Student: This site on a bacterial PH domain protein from Kurthia combines a strand's backbone hydrogen-bonding groups with a helix bearing both oily and polar side chains. How can one minibinder satisfy both?

The target is: MDIYAQEALYKTLLPHEKIEYSLNGLHADEKMNRLFKCSTLVAATTEHIYLCMTDDESYQIRSISYEQIEAIYQRNRVLSGREIIILTKNKRYSISHIEEANLHHFMQFVQSAWKKKSAYRLFQEQESEETGA

The starting binder is: GGKRVTVEETDIEPLGNELTIDITYVTDDGDTRRVTVDIEIESPDVSVFLLIVESTDEVLIINIYIFDNGIVYEYELVIDPETEKATLRLLEKR

Predicted complex (target, then binder):
């Protein structure tokens, strides 16, 4: 990933956000080009999963908050190798050709962050609705 | 046998009050096998996280986290890769 894309990612982070784990893979973003998979840095923080997609001298950064995630899981297939699937209400993200190094630790970190954000969401809902039974 | 089992596909489908999860895995020998788990849910508007805890020829362990209607449920799915026998148990309910 070139230095400009890396700098753009750091500027996208929230003030207290730190990249805790990252992976490299391939992702095809429909807006950039449906026919080409781009080198993609997948960066996880306590607040978001960021996709930093690069193509020649262009880049696109997407931010996925854990609250947006409807499903996240991994699979391993012959043509796409190791793959992470992230489902949101609006889009399915597939990041393929992931090298095995750090994948387990990455997924453990993401699960922990996702669980914490889910618990926080529940706490907010209980305060506003005052649900009992 | 071999040393590892790989999850080749996961299908997650909430419909009505049932969440169906299909796990397709490949043994070290190259055999493709499939396990289906049905979990009762209160709303199809759930969020699901699957974490592969272990994937060896001796055991495939997947933790399944479900956020369903304001409650976080944690299940452990244990699969015997050779026999396809699966055990699902609820570990925690928030």
């Amino acid at each position: 990933m070139d230095i400009y894309a890396q700098e753009a990612l750091y500027k996208t982070l929230l003030p207290h956000e730190k990249i805790e784990y990252s992976l490299n893979g391939l992702h095809a973003d429909e807006k950039m080009n449906r026919l080409f998979k781009c080198s993609t840095l997948v960066a996880a923080t306590t607040e978001h999963i960021y996709l930093c997609m690069t193509d020649d001298e262009s880049y696109q950064i997407r931010s996925i908050s854990y609250e947006q995630i409807e499903a996240i899981y991994q699979r391993n297939r012959v043509l796409s190798g190791r793959e992470i699937i992230i489902l949101t209400k609006n889009k399915r993200y597939s990041i393929s050709h992931i090298e095995e190094a750090n994948l387990h630790h990455f997924m453990q970190f993401v699960q922990s962050a996702w669980k914490k954000k889910s618990a926080y969401r529940l706490f907010q809902e209980q305060e506003s609705e005052e649900t009992g039974a | 046998g071999g040393k590892r089992v790989t999850v080749e596909e996961t299908d997650i489908e909430p419909l009505g009050n049932e969440l169906t999860i299909d796990i397709t895995y490949v043994t070290d020998d190259g055999d493709t096998r499939r396990v289906t788990v049905d979990i009762e849910i209160e709303s199809p508007d759930v969020s699901v996280f699957l974490l592969i805890v272990e994937s060896t020829d001796e055991v495939l362990i997947i933790n399944i986290y479900i956020f369903d209607n304001g409650i976080v449920y944690e299940y452990e799915l244990v699969i015997d890769p050779e026999t396809e026998k699966a055990t699902l148990r609820l570990l925690e309910k928030r």

Tutor: The binder pairs backbone with the target's strand and lays side chains against the helix. Every structure and binding effect here is a computed estimate, plausible but unmeasured.

Student: With the start as our baseline, does R94N reduce affinity?

Tutor: Yes, predicted affinity falls sharply. Binder Arg94 only grazes target Leu122, and the variant cannot be placed reliably. So faint a contact doesn't explain the loss.

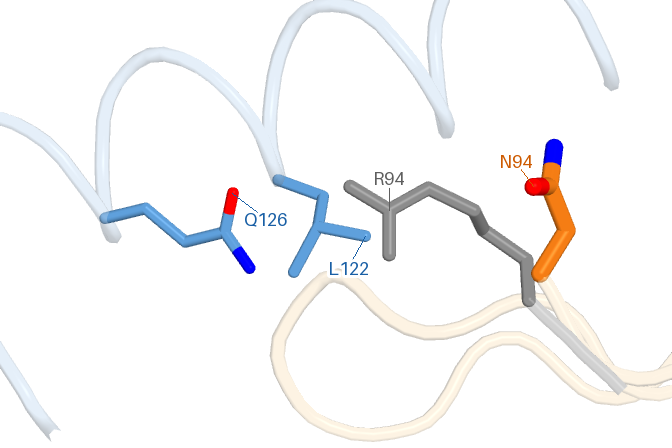
R94N overlaid on the baseline pose near target Leu122 and Gln126, with the old side chain gray, the new one orange and target residues blue. Each close-up shows one of several predicted models, with close polar atoms joined by dashes; a bond that most other predictions lack is treated as absent in the text.

Student: What is your verdict on S47D+V59T+Y65E+R94Q: help, hindrance or neither?

Tutor: A major predicted hindrance, with no dependable pose. Binder Ser47 hydrogen-bonds to target Ile69's backbone and rests against Glu70, which aspartate might repel. Glutamate would also replace the binder's Tyr65 ring against target Gln111 and Trp114. The other two positions make little contact, but no substitution is isolated.

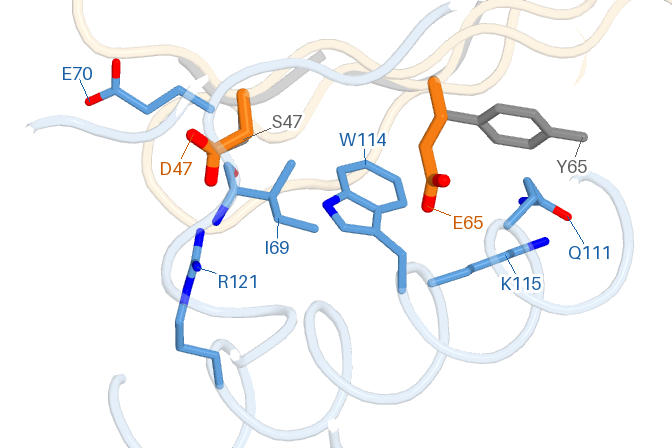
Y65E and S47D overlaid near target Ile69, Glu70, Gln111 and Trp114.

Student: Would F49Y+F67W count as affinity-maturing?

Tutor: No, it badly erodes predicted affinity and leaves the placement uncertain. Binder Phe49 nestles among target Ile72, Met107, Val110, Gln111 and Trp114, a largely nonpolar pocket where a hydroxyl may lack a partner. Enlarging binder Phe67, beside target Arg121, could also contribute.

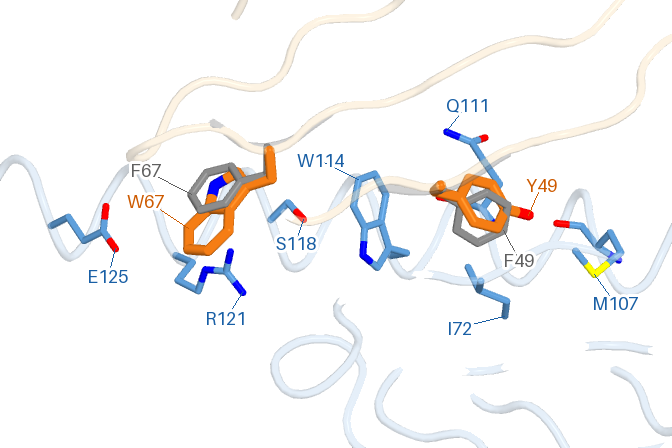
F49Y and F67W overlaid near target Ile72, Met107, Trp114 and Arg121.

Student: Might the R4Y variant bind more poorly?

Tutor: Yes, much poorer binding is expected. Arg4, in a binder loop, forms a salt bridge with target Glu100 despite lying near the target's positive Arg82. Tyrosine cannot keep that bridge, a possible cause, though its own contacts are unresolved.

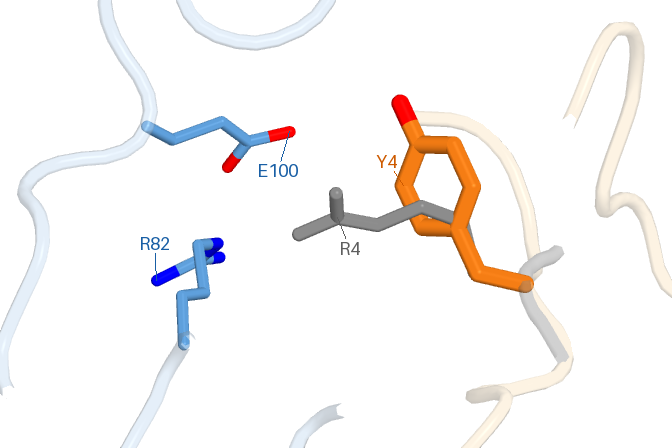
R4Y overlaid near target Arg82 and Glu100.

Student: Does Y65S reduce affinity?

Tutor: No, it greatly raises predicted affinity and becomes the baseline. Binder Tyr65 packs against target Gln111 and Trp114; serine still touches Trp114 and hydrogen-bonds to Gln111. Binder Asn63 also gains a hydrogen bond to Gln111, binder Ile52 gains a backbone hydrogen bond to target Gln74, and binder Glu74 settles against target Lys115. The surfaces may simply seat better around this polar network.

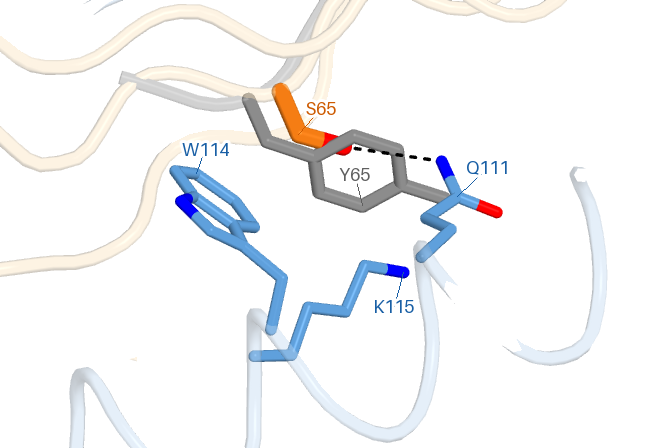
Y65S with target Gln111, Trp114 and Lys115.

Student: Is T6D+R94N a help, a hindrance or neither?

Tutor: A predicted help, and both substitutions join the baseline. Binder Thr6 hardly reaches target Asn76, whereas aspartate packs against it and forms a hydrogen bond. Binder Arg94 now lies near target Lys115, and asparagine removes that like-charge pairing without making a lasting contact. Either could contribute. Since R94N alone fares badly in the starting binder, its effect may depend on context.

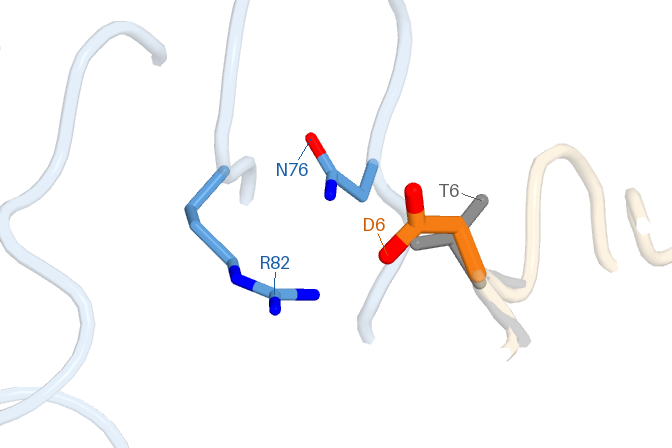
T6D with target Asn76 and Arg82.

Student: Would T10I mature affinity?

Tutor: No, modelled affinity drops steeply. Like binder Thr10, isoleucine lies against target Tyr73, and it even adds a backbone hydrogen bond there. However, binder Glu8 loses its backbone hydrogen bond to target Arg77. The strand may shift, but that exchange hardly explains so large a drop.

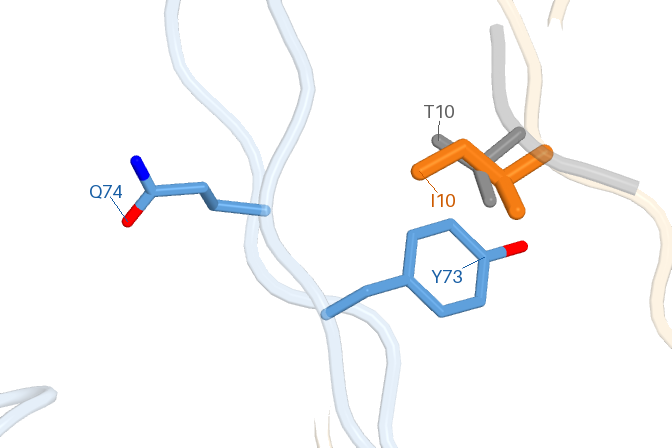
T10I with target Tyr73 and Gln74.

Student: Might F49L be expected to weaken binding?

Tutor: Yes, far weaker binding is expected, with no trustworthy pose. Leucine remains hydrophobic, but probably cannot match the broad ring of binder Phe49 between target Ile72, Met107 and Trp114.

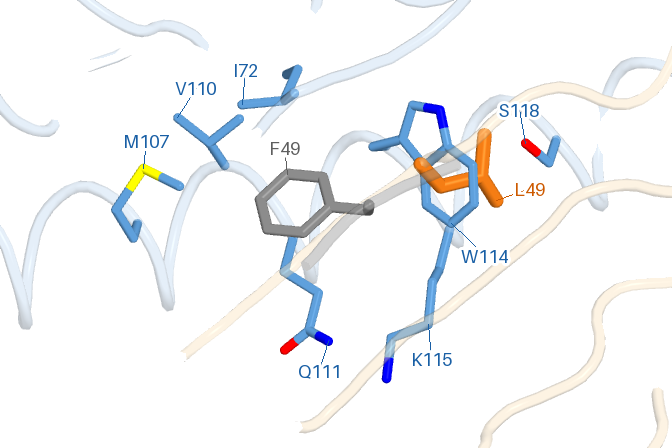
F49L overlaid near target Ile72, Met107, Val110 and Trp114.

Student: Does T10I+F49M+L51K+S65F lower affinity?

Tutor: Yes, severely in the prediction, and the new contacts are uncertain. Binder Leu51 lies against target Met107, Gln108 and Gln111, where lysine could bury a charge. The binder also gives up its Phe49 ring and Ser65 hydrogen bond, and carries T10I, unfavorable alone. The blame cannot be divided.

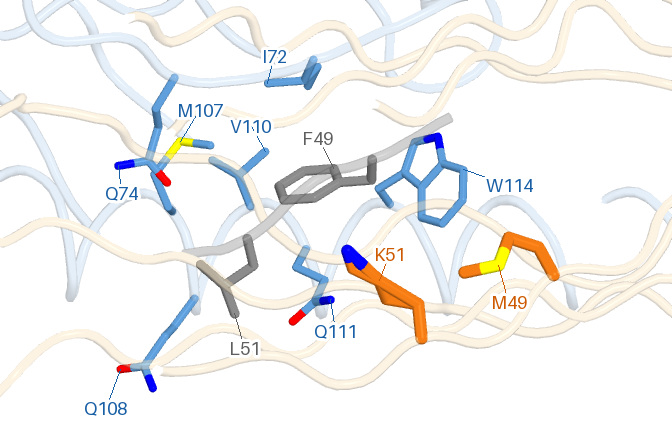
F49M and L51K overlaid near target Ile72, Met107, Gln108 and Trp114.

Student: How do you judge L51E+E74N for binding?

Tutor: As a large predicted hindrance, without a settled pose. Glutamate puts a charge where binder Leu51 covers target Met107, while asparagine cannot keep binder Glu74's salt bridge with target Lys115. Either change might be costly.

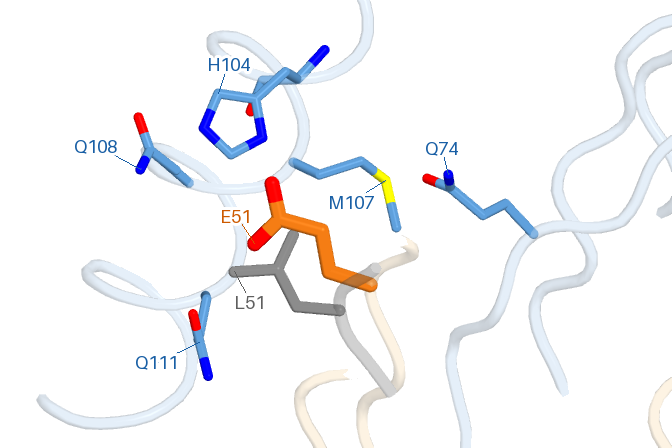
L51E with target His104, Met107, Gln108 and Gln111.

Student: Is F49N an affinity-maturing substitution?

Tutor: No, computed affinity erodes greatly, and no clear arrangement emerges. A small polar amide would probably leave binder Phe49's pocket underfilled, with little to replace its hydrogen bonds to water.

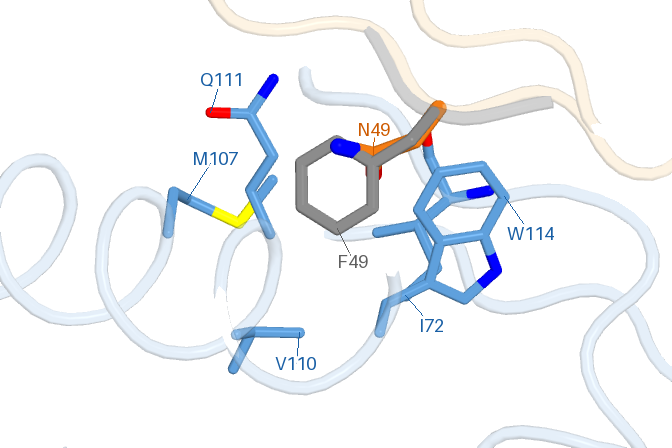
F49N overlaid near target Ile72, Met107, Val110 and Trp114.

Student: Might E9S+L51G bind less well?

Tutor: Yes, it is expected to bind far less well. Serine cannot reproduce binder Glu9's salt bridges with target Arg75 and Arg77. Glycine removes the binder's Leu51 side chain from the target helix and may loosen its own strand. Without a reliable pose, both explanations remain inferences.

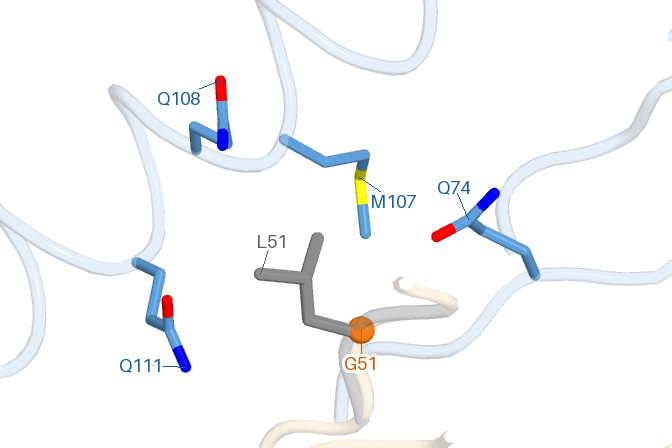
L51G overlaid near target Met107, Gln108 and Gln111.

Student: Does D6L reduce affinity?

Tutor: No, predicted affinity stays about level, and the baseline keeps Asp6. Leucine loses the hydrogen bond to target Asn76 but still packs there, suggesting that the bond is dispensable or that packing compensates.

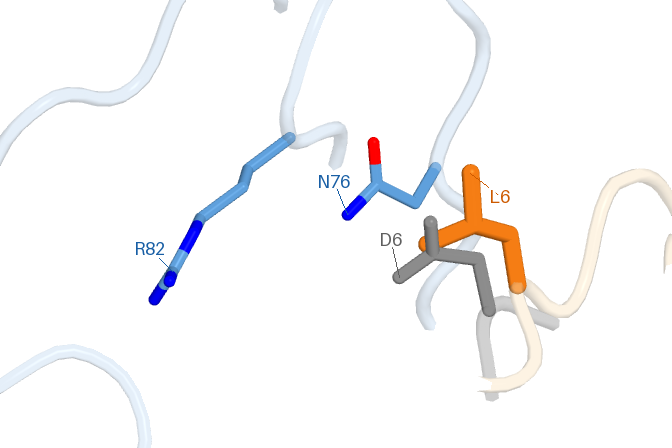
D6L with target Asn76 and Arg82.

Student: What is the verdict on E8Y+E13I+S65W+I66V?

Tutor: A predicted help, and all four enter the baseline. Binder Tyr8 keeps the backbone hydrogen bond to target Arg77 and adds packing against it; aromatic rings often suit arginine's flat, charged end. Binder Trp65 trades serine's hydrogen bond for packing against both target Gln111 and Trp114, so smallness is evidently not required there. Binder position 13 still has no stable contact, and 66 still only brushes Trp114.

Meanwhile, binder Leu51 exchanges contact with target Gln111 for His104, and binder Glu74 loses its packing and salt bridge with target Lys115. The gain belongs to the set as a whole.

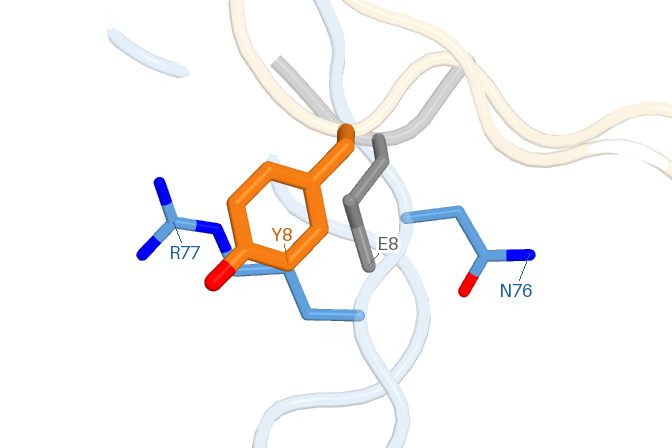
E8Y with target Asn76 and Arg77.

Student: Would V7Q+I52Y be considered affinity-maturing?

Tutor: No, it is predicted to erode affinity heavily, leaving the docking uncertain. Binder Val7 pairs backbone with target Asn76, while binder Ile52 packs against target Gln74 and makes a backbone hydrogen bond to it. Valine and isoleucine favor strand geometry, so replacing them might disturb those bonds indirectly.

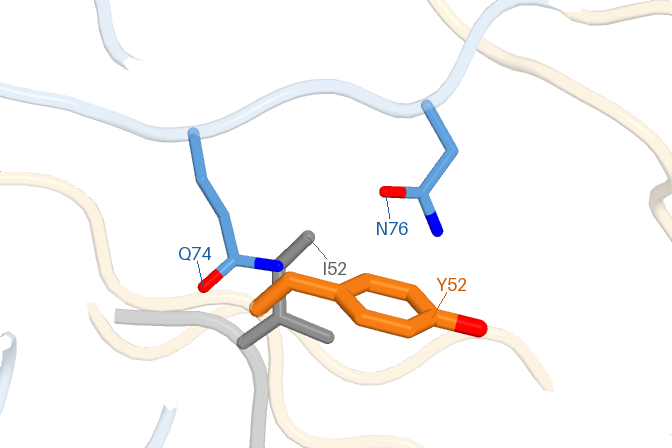
I52Y with target Gln74 and Asn76.

Student: Should we expect poorer binding from L51A?

Tutor: Yes, much poorer binding is predicted, with no convincing placement. Binder Leu51 covers target His104 and Met107, which alanine's methyl group is probably too short to do. This single substitution suggests that nonpolar bulk matters here.

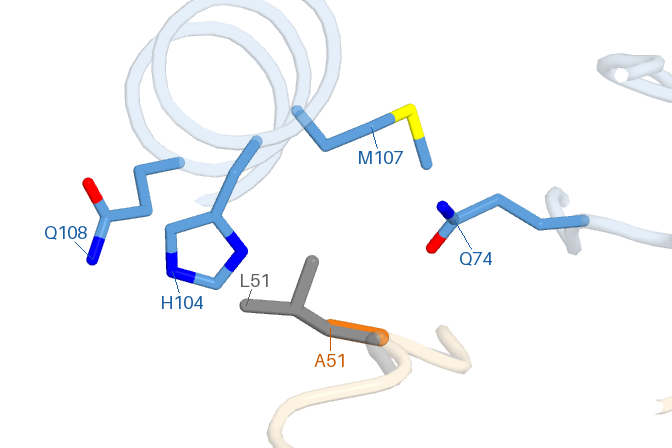
L51A overlaid near target His104, Met107 and Gln108.

Student: Does Y8T+S47D+F49T+W65Y cost affinity?

Tutor: Yes, a great deal by prediction. The binder loses rings from target Arg77 and the pocket, and has a smaller one beside target Gln111. Binder Ser47, now hydrogen-bonded to target Trp114 as well as Ile69, becomes an acid near Glu70. The new contacts are unknown, and any of these changes could contribute.

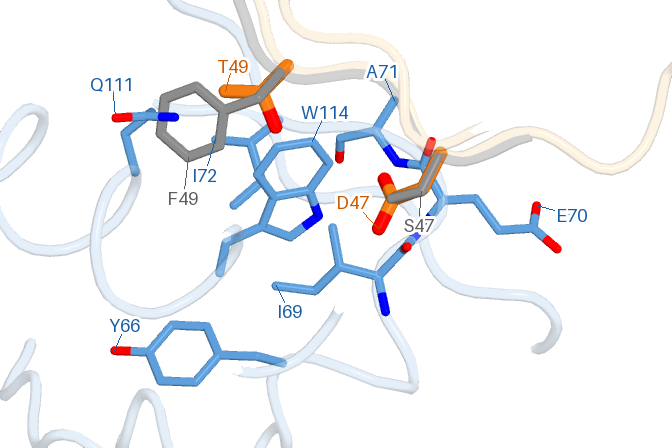
S47D and F49T overlaid near target Ile69, Glu70, Ile72 and Trp114.

Student: Is R4A+S47D+L51W+V72E a help, a hindrance or neither?

Tutor: A strong predicted hindrance, with the pose in doubt. Tryptophan may crowd binder Leu51's place against target His104 and Met107, and aspartate again risks repelling target Glu70. Binder Val72 packs against target Trp114 and Lys115, which glutamate may do less well. Removing binder Arg4 should ease repulsion from target Arg82, but any benefit is hidden in the combination.

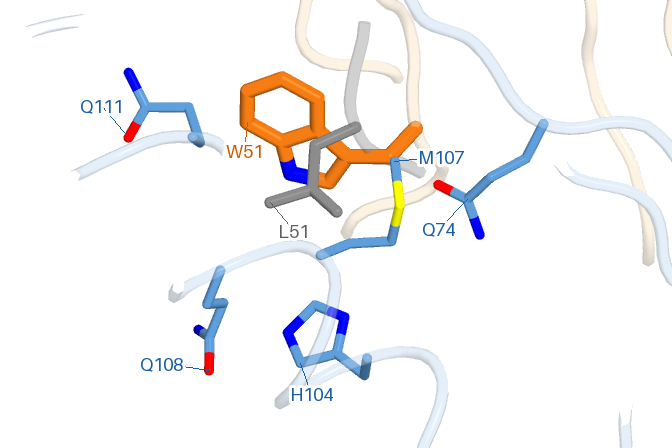
L51W overlaid near target Gln74, His104 and Met107.

Student: Would F49V mature affinity?

Tutor: No, predicted affinity falls a long way, and the complex is poorly defined. Valine suits a strand, but is probably too short to span target Ile72, Met107, Val110 and Trp114 as binder Phe49 does.

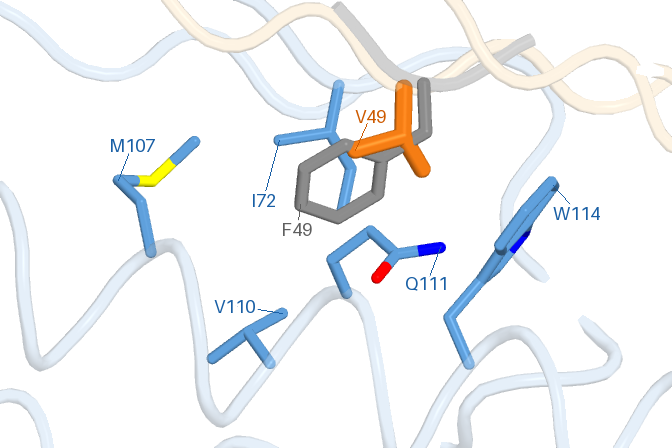
F49V overlaid near target Ile72, Met107, Val110 and Trp114.

Student: Which variant ranks best overall?

Tutor: The one carrying T6D+E8Y+E13I+Y65W+I66V+R94N relative to the start. It is predicted to bind far better than the starting binder, with a confidently modelled interface.

Its sequence is: GGKRVDVYETDIIPLGNELTIDITYVTDDGDTRRVTVDIEIESPDVSVFLLIVESTDEVLIINIWVFDNGIVYEYELVIDPETEKATLRLLEKN

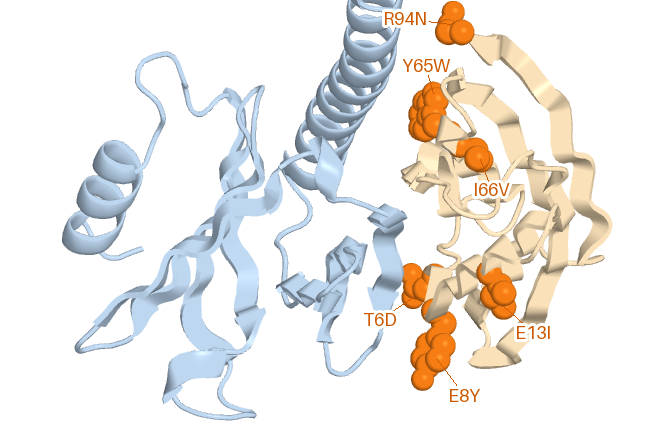
The whole final complex, with the target pale blue, the binder pale orange and side chains that differ from the start as orange spheres.

Student: So what does this target want from a binder?

Tutor: The predictions favor strand pairing beside a closely fitted hydrophobic patch. Binder Val48 and Leu50 pair backbone with the target's Glu70 to Ile72 stretch, while binder Ile52 and Val7 extend the hydrogen bonding to target Gln74 and Asn76. The clearest side-chain preferences are the binder's Phe49 in the pocket, Leu51 against target His104 and Met107, and Thr10 beside target Tyr73.

Around that core, the favored binders keep a small, neutral Ser47 near target Glu70 and an acidic Glu9 for target Arg75 and Arg77, though both are only varied in combinations. At binder position 65, serine outranks tyrosine, while tryptophan appears in the best combination alongside Tyr8. Position 6 accepts aspartate or leucine.

The predictions argue against smaller or polar replacements for Phe49, shortening Leu51, and isoleucine at position 10. Less directly, they discourage charge or extra bulk at 51, an acid at 47, and replacing Val7 and Ile52 together. Peripheral binder positions such as 4 and 94 also deserve caution, since modest contacts there can accompany large predicted effects.